Tuning a nanobody against a Bradyrhizobium DUF1488 protein

The target, a DUF1488 domain-containing protein from Bradyrhizobium: MDGFKIKIARIEIISPNERGEDLRLAFQFESDQTSFSLPVFLNSREFDDTEVVEVARSKLYEVFRQLCDQCKVWQLSDDERRKLASINARPAS

The starting nanobody: QVQLVESGGGLVQAGGSLRLSCAASGSTSRPISMGWYRQAPGKQRELVAAIILYLNIQYADSVKGRFTLSRDNAKNTVYLQMNSLKPEDTAVYYCNVRGRSEYWGQGTQVTVSS

Predicted complex (target, then binder):
Amino acid sequence: MDGFKIKIARIEIISPNERGEDLRLAFQFESDQTSFSLPVFLNSREFDDTEVVEVARSKLYEVFRQLCDQCKVWQLSDDERRKLASINARPAS
Amino acid sequence: QVQLVESGGGLVQAGGSLRLSCAASGSTSRPISMGWYRQAPGKQRELVAAIILYLNIQYADSVKGRFTLSRDNAKNTVYLQMNSLKPEDTAVYYCNVRGRSEYWGQGTQVTVSS
Repeated sequence: MDGFKIKIARIEIISPNERGEDLRLAFQFESDQTSFSLPVFLNSREFDDTEVVEVARSKLYEVFRQLCDQCKVWQLSDDERRKLASINARPAS
Repeated sequence: QVQLVESGGGLVQAGGSLRLSCAASGSTSRPISMGWYRQAPGKQRELVAAIILYLNIQYADSVKGRFTLSRDNAKNTVYLQMNSLKPEDTAVYYCNVRGRSEYWGQGTQVTVSS
């Protein structure tokens, strides 16, 4: 199964933070390889019920976009992958 | 332009029950949450229970298992069933509707005698 199953597990009213955000939406992400949760914070006074989920998803997209950009240097080149694979494939111990 | 009409408060013995209701009327704004807050003398207003986006109901820890919030969407009304009432539940209970605008009821007094 490729990709993630994504759902909103919980929405809570919280004390407003410095930006006046008083809603915490807990998104859950599950795949074959990993699972994790991320909170998204919104100001309930800026949105109605038809907008809250769409805006929360948009904020998450920006988080993932920024993380993807920051992690680009973690990619291994084909040469680096081959070097690591040859070390693990050798019976050298 | 949303009006909130609260009812159901009053005086009750400890261990008793009350049912509060709040009917919302007026403009067509779709709220993010509907629920109840309370304020006792000398204390800050606190959330008691709220229905959020039809997804979940949030309760204060002090009322879990004793209070039940429900909603009748056809009547645009929320109900707070309060069981096993304690003297510390004595407060003014306010209906709250939250979204682009926030609305409060006038409050209804709940008094729990020991």

The site has two parts. One is a largely hydrophobic strand surface around target Ile11, Ile13 and Leu23, with Glu12 and Asp22 alongside. The other is an acid-rich stretch of helix and loop from target Ser44 to Val52. Numbering runs sequentially along each chain, without an antibody scheme. All structures and binding effects here come from prediction, and none from laboratory measurement. Each round is compared with the working design, the best so far.

1. Binder Ser101, in CDR3, has no lasting contact with the target. Would S101G be expected to give a better binder? Result: yes, a better predicted binder. Gly101 forms a backbone-to-backbone hydrogen bond with target Arg45, probably because losing the side chain lets the loop draw closer. S101G joins the working design.

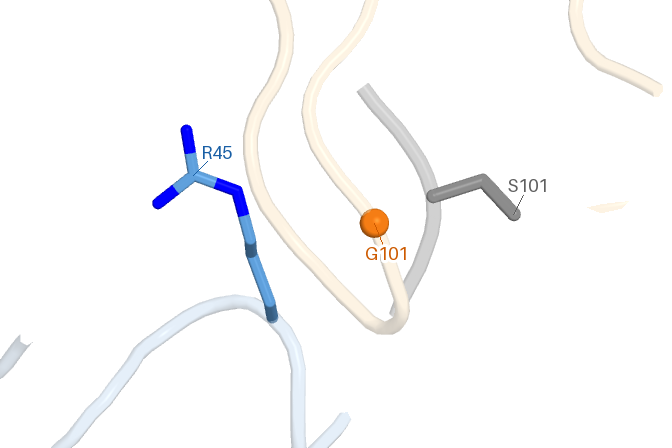
S101G beside target Arg45, with the old side chain in gray, the new in orange and target residues in blue. In every panel, a dashed line is a polar contact in that particular model; the text goes by what most predictions agree on, which may be fewer bonds.

2. Binder Arg30, in CDR1, lies against target Asp49 and Thr50, making a salt bridge and a backbone hydrogen bond with Asp49. Would you expect R30N to help engage the target? Result: no, predicted engagement seems unaffected. Asn30 gives up the salt bridge but keeps the backbone bond and packing with Asp49, suggesting that the charge adds little. Arg30 stays.

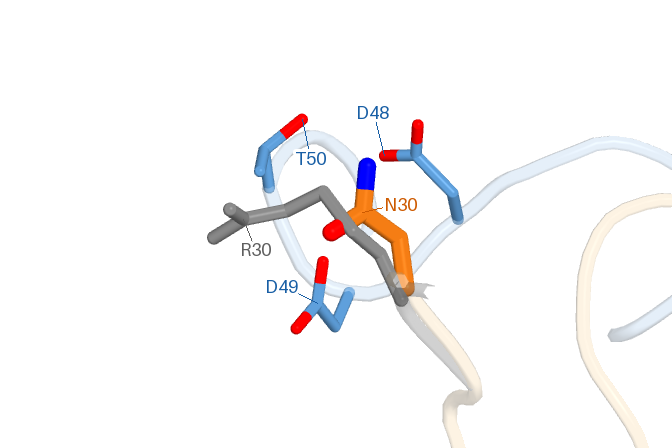
R30N with target Asp48, Asp49 and Thr50.

3. Binder Pro31 only grazes target Asp49, while Gln58, in CDR2, rests on target Glu12 and Ile13 and hydrogen-bonds to the Ile13 backbone. How does predicted affinity change with P31R+Q58N? Result: it falls. Arg31 remains peripheral, and the shorter Asn58 bonds to the target strand's backbone but loses its packing. Binder Arg30 also loses its salt bridge. Either substitution could be responsible, and neither is kept.

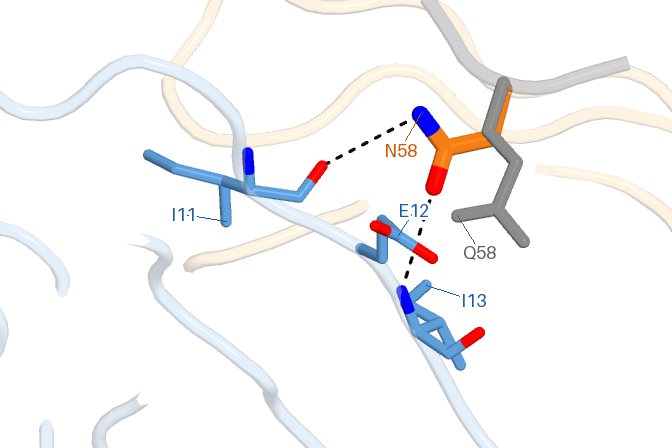
Q58N with target Ile11, Glu12 and Ile13.

4. Binder Ile52, in CDR2, covers target Ile11, Glu12 and Ile13. Arg100, in CDR3, makes backbone hydrogen bonds along target Ser44 to Phe47, packs against Phe47 and Asp48, and pairs with Glu51. Briefly, what does I52V+R100E do to binding? Result: it is predicted to impair it severely. Val52 no longer reaches Glu12, and Glu100 puts negative charge beside Asp48 and Glu51. Repulsion is a likely contributor, and the pair is dropped.

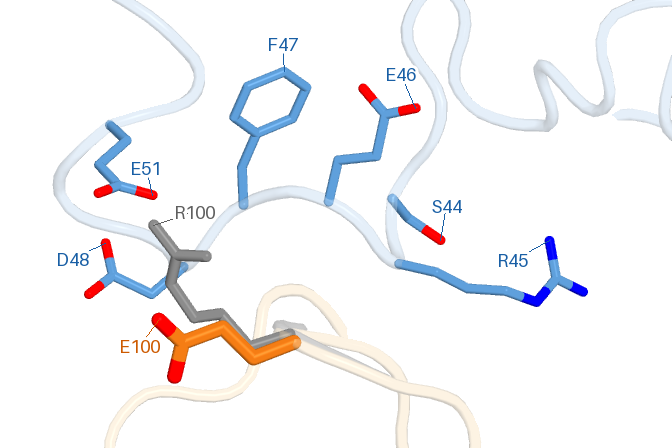
R100E with target Ser44 through Asp48 and Glu51.

5. Binder Ile32, in CDR1, sits among target Leu23, Ser44, Phe47, Asp48 and Val52, and Arg100 pairs with target Glu51. Does I32L+R100L make this a weaker binder? Result: yes, a weaker one in the model. Leu32 retains only Ser44 and Val52, while Leu100 loses the salt bridge and some backbone bonding. Both losses may matter, and the working design stands.

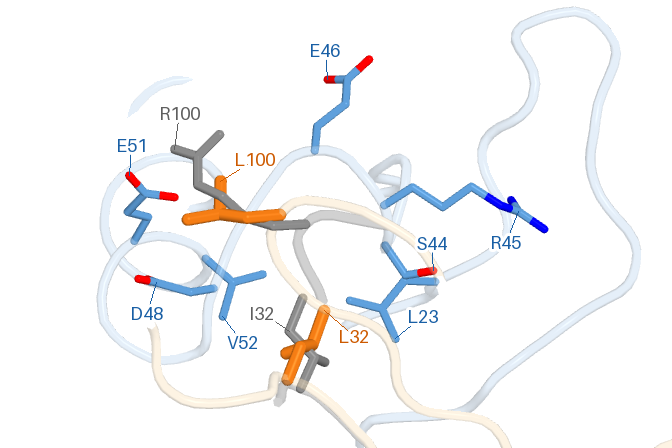
I32L+R100L with target Leu23, Ser44, Arg45, Glu46, Asp48, Glu51 and Val52.

6. Binder Ile52 lies across target Ile11 to Ile13, and Gly101 bonds to the backbone of target Arg45. How does I52L+G101A look for binding? Result: poor, as predicted binding deteriorates. Leu52 touches the same residues, but Ala101 loses the hydrogen bond, and binder Leu55 leaves the target strand. Even a methyl group may crowd position 101, though its effect is not isolated. Neither is kept.

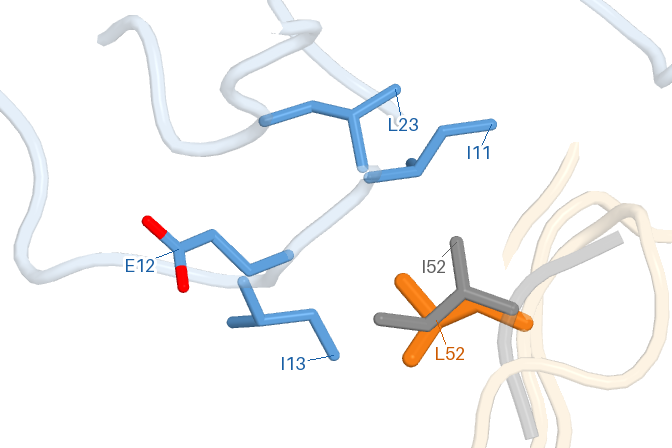
I52L with target Ile11, Glu12, Ile13 and Leu23.

7. In CDR1, binder Pro31 brushes target Asp49 and Ser33 hardly reaches target Ile13. Would P31F+S33I be expected to give a better binder? Result: yes, a better predicted binder. Ile33 packs against Ile13, a natural hydrophobic match. Phe31 makes little contact, though replacing proline could reshape the loop, and binder Tyr54 now engages Asp49. The credit cannot be divided, and both carry forward.

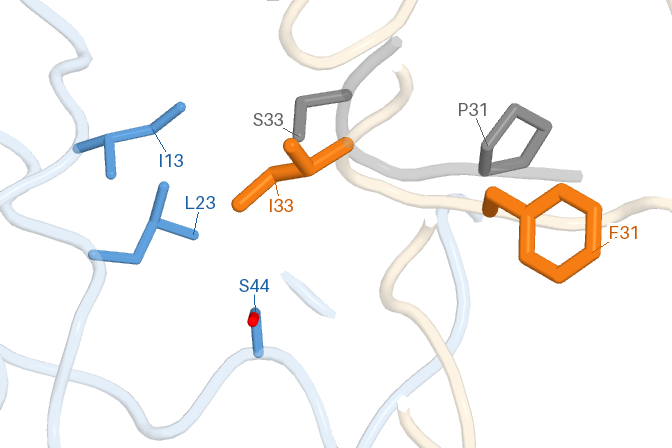
P31F+S33I with target Ile13, Leu23 and Ser44.

8. In this altered loop, binder Arg30 rests against target Asp48 and forms a salt bridge with Asp49. Would you expect R30N to help here? Result: no, predicted engagement is about the same. Asn30 keeps the Asp48 contact and trades the salt bridge for a backbone hydrogen bond with Asp49. The charge again appears dispensable, but Arg30 remains.

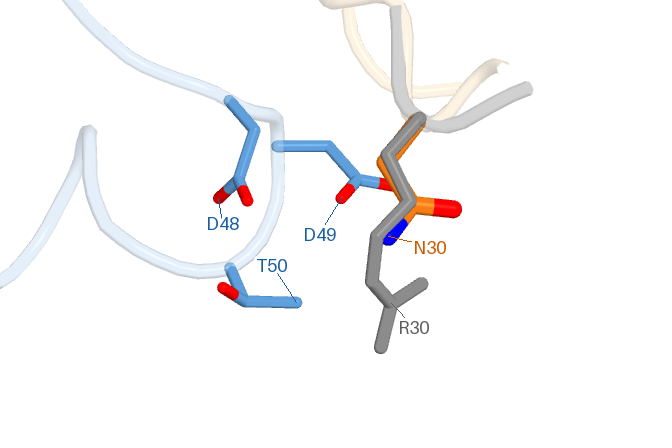
R30N in the altered loop, with target Asp48, Asp49 and Thr50.

9. Binder Ile33 and Ile52 both press on target Ile13, and Ile52 also covers Ile11 and Glu12. What happens to predicted affinity with I33S+I52G? Result: it falls sharply. The model cannot place the binder reliably, so there are no new contacts to interpret. Earlier designs docked with Ser33, which casts suspicion on stripping the side chain from position 52. The pair is discarded.

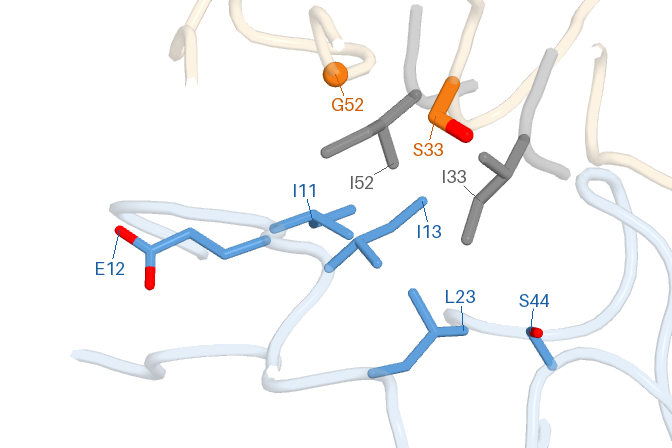
I33S+I52G with target Ile11, Glu12, Ile13, Leu23 and Ser44.

10. Binder Ile32 touches target Ser44, Phe47, Asp48 and Val52, while Asn56, in CDR2, hydrogen-bonds to the backbone of target Ile11. In short, what does I32V+N56I do to binding? Result: it is predicted to improve it. Val32 keeps those neighbors except Phe47, Ile56 packs against Ile11, and binder Ile33 now reaches Ser44. Hydrophobic cover on Ile11 may outweigh the lost hydrogen bond, though the smaller valine could also help. Both enter the working design.

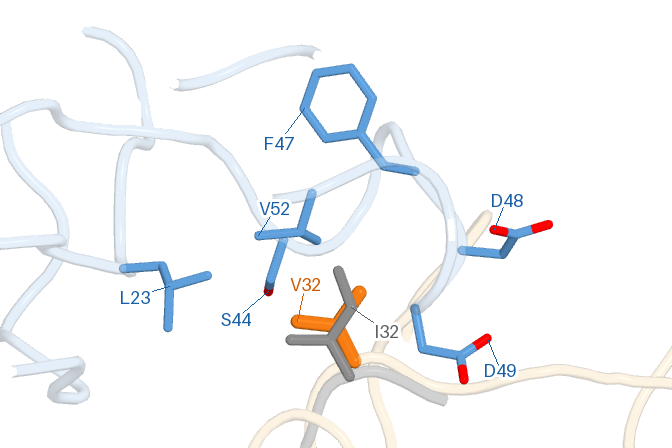
I32V with target Leu23, Ser44, Phe47, Asp48, Asp49 and Val52.

11. Binder Ile52 spans target Ile11 to Ile13, and Arg100 lies along target Phe47 and Asp48, paired with Glu51. Does I52F+R100H weaken the binder? Result: yes, it is predicted to be much weaker. Phe52 leaves Glu12 and Ile13 for target Leu23, Leu25 and Val52, and His100 offers Glu51 a hydrogen bond in place of the salt bridge. The bulky ring may disturb the fit around Ile13, which binder framework residue Leu47 also stops touching. Neither is kept.

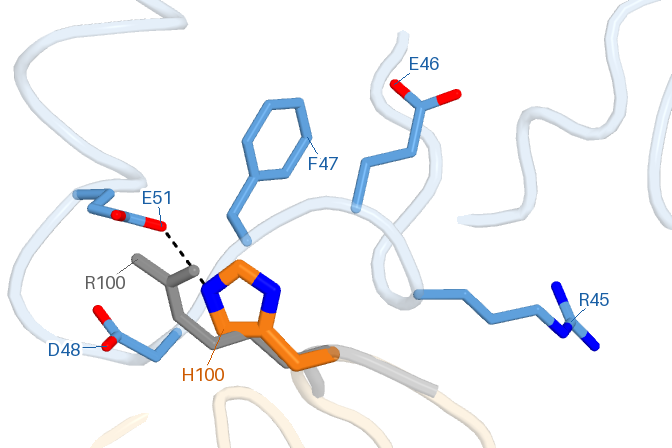
R100H with target Arg45 through Asp48 and Glu51.

12. Binder Ile33 nestles against target Ile13 and Ser44. How does I33R look for binding? Result: very poor, with a steep predicted decline. Arg33 keeps both contacts and even adds a salt bridge to target Asp22, so contacts alone do not explain the loss. Partly burying a charge beside Ile13 may be costly, especially when binder Arg98 already pairs with Asp22. Ile33 stays.

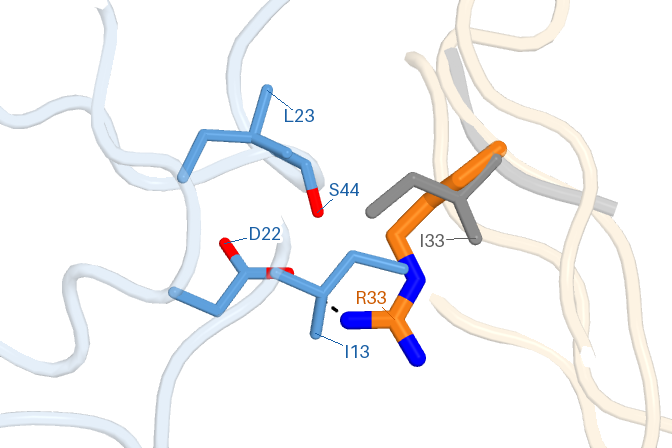
I33R with target Ile13, Asp22, Leu23 and Ser44.

13. In CDR2, binder Tyr54 leans on target Asp49 and Ile56 on target Ile11. Would Y54E+I56N be expected to give a better binder? Result: no, a worse predicted binder. Glu54 makes no lasting contact, plausibly repelled by Asp49, and Asn56 exchanges packing for its former backbone hydrogen bond. This is consistent with Ile11 preferring a hydrophobic partner. Both are dropped.

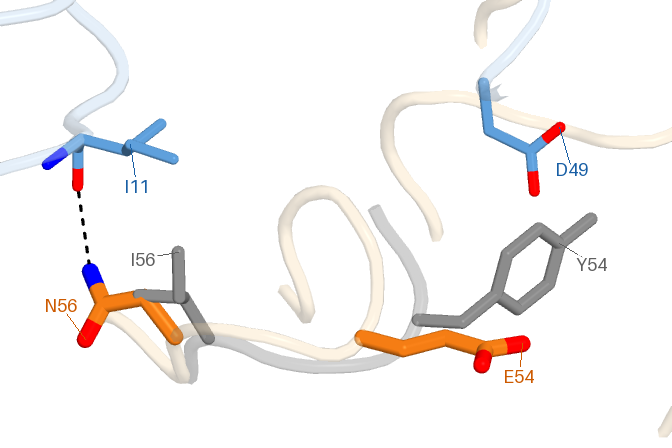
Y54E+I56N with target Ile11 and Asp49.

14. Binder Ile33 contacts target Ile13 and Ser44, and Glu102, in CDR3, forms a salt bridge with target Arg45. Would you expect I33L+E102S to help engagement? Result: no, it is predicted to hinder it. Leu33 holds Ile13 but loses Ser44, and Ser102 touches Arg45 without complementing its charge. The cause could be shape, charge or both, and the working design is unchanged.

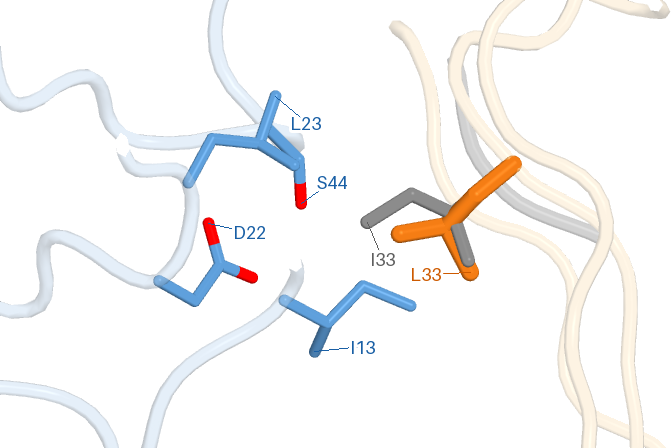
I33L with target Ile13, Asp22, Leu23 and Ser44.

15. Binder Val32 fits among target Ser44, Asp48 and Val52, and Gly101 bonds to the Arg45 backbone. How does predicted affinity respond to V32Q+G101I? Result: it falls steeply. Gln32 finds the backbone of target Phe47 but loses Ser44 and Val52, while Ile101 has no lasting contact. Serine, alanine and isoleucine at 101 all lack glycine's hydrogen bond, suggesting there is little room for a side chain. Neither is kept.

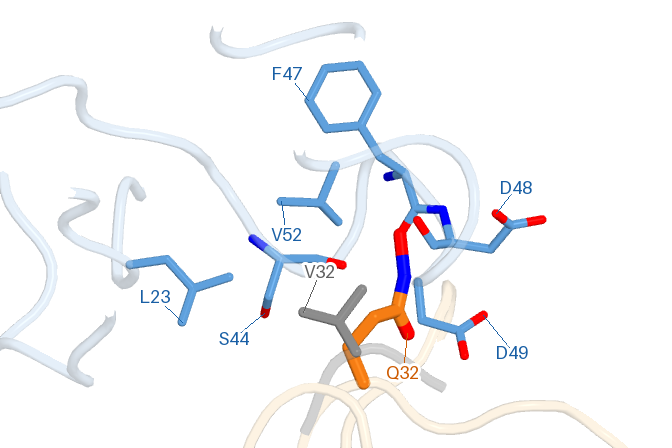
V32Q with target Leu23, Ser44, Phe47, Asp48, Asp49 and Val52.

16. Binder Ile52 covers target Ile11 to Ile13, while Arg98, in CDR3, pairs with target Asp22 and lies against the like-charged Arg45. Briefly, what does I52Q+R98K do to binding? Result: it is predicted to impair it greatly. Both new residues retain the old contacts, leaving no obvious explanation. A polar amide between hydrophobic side chains may be costly, or lysine may be a poor stand-in for arginine. The pair is set aside.

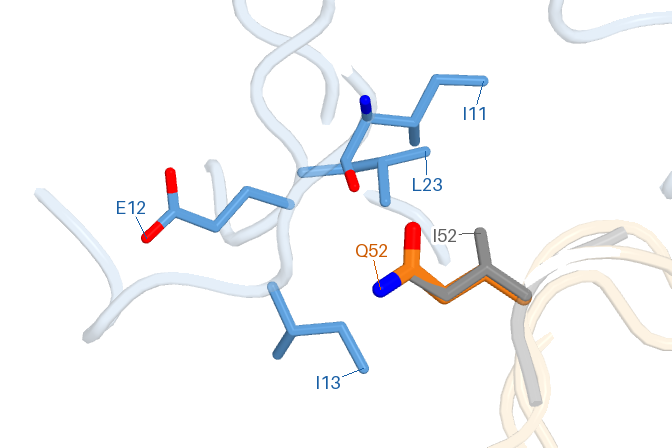
I52Q with target Ile11, Glu12, Ile13 and Leu23.

17. Binder Leu53, in CDR2, touches target Asp49 and Val52, and Arg100 packs against target Phe47 and Asp48 while pairing with Glu51. Does L53T+R100I make a weaker binder? Result: yes, weaker by prediction. Thr53 loses Asp49, and Ile100 keeps its backbone bonds but loses Asp48 and the salt bridge. Shorter reach and lost charge are both plausible causes, and neither substitution is kept.

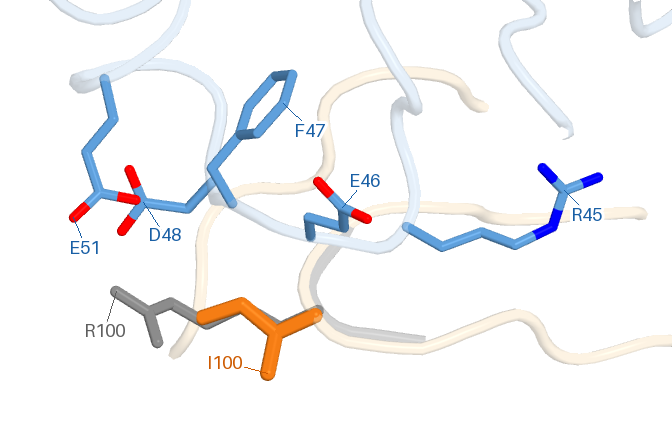
R100I with target Arg45 through Asp48 and Glu51.

The best design comes from round 10 and carries P31F+I32V+S33I+N56I+S101G. It is predicted to bind far better than the start, with a confidently modelled interface.

Its sequence: QVQLVESGGGLVQAGGSLRLSCAASGSTSRFVIMGWYRQAPGKQRELVAAIILYLIIQYADSVKGRFTLSRDNAKNTVYLQMNSLKPEDTAVYYCNVRGRGEYWGQGTQVTVSS

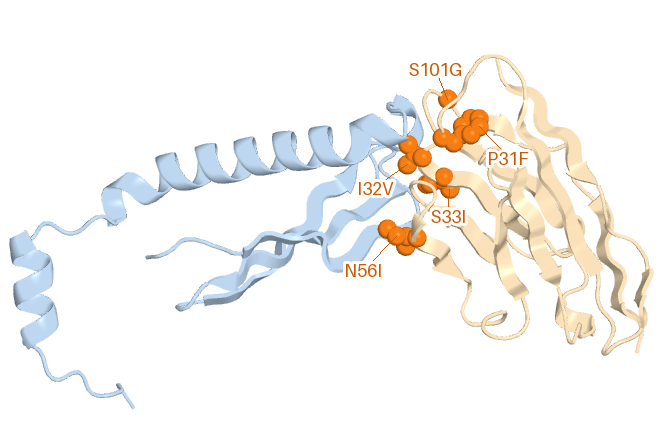
The final complex, with the target pale blue, the binder pale orange and side chains that differ from the start as orange spheres.

So what does this target want? The predictions favor hydrophobic cover over target Ile11 and Ile13, with isoleucine at binder positions 33, 52 and 56 and Gln58 bonding to the strand's backbone. Near target Asp49 and Val52, they favor a compact valine at binder position 32, supported by Leu53 and Tyr54.

In CDR3, they favor glycine at 101 for backbone pairing and complementary charges around it: binder Arg98 with target Asp22, Arg100 with target Glu51, and Glu102 with target Arg45. Binder position 30 accepts arginine or asparagine, and Phe31 makes little direct contact.

The predictions argue most directly against arginine at binder position 33, despite its added salt bridge. They also discourage acids facing target Asp48, Asp49 or Glu51, a side chain at binder position 101, and replacing Ile52 or Arg100. Every design that replaced either of those last residues fared worse, but always with a second substitution, so their individual importance remains an inference.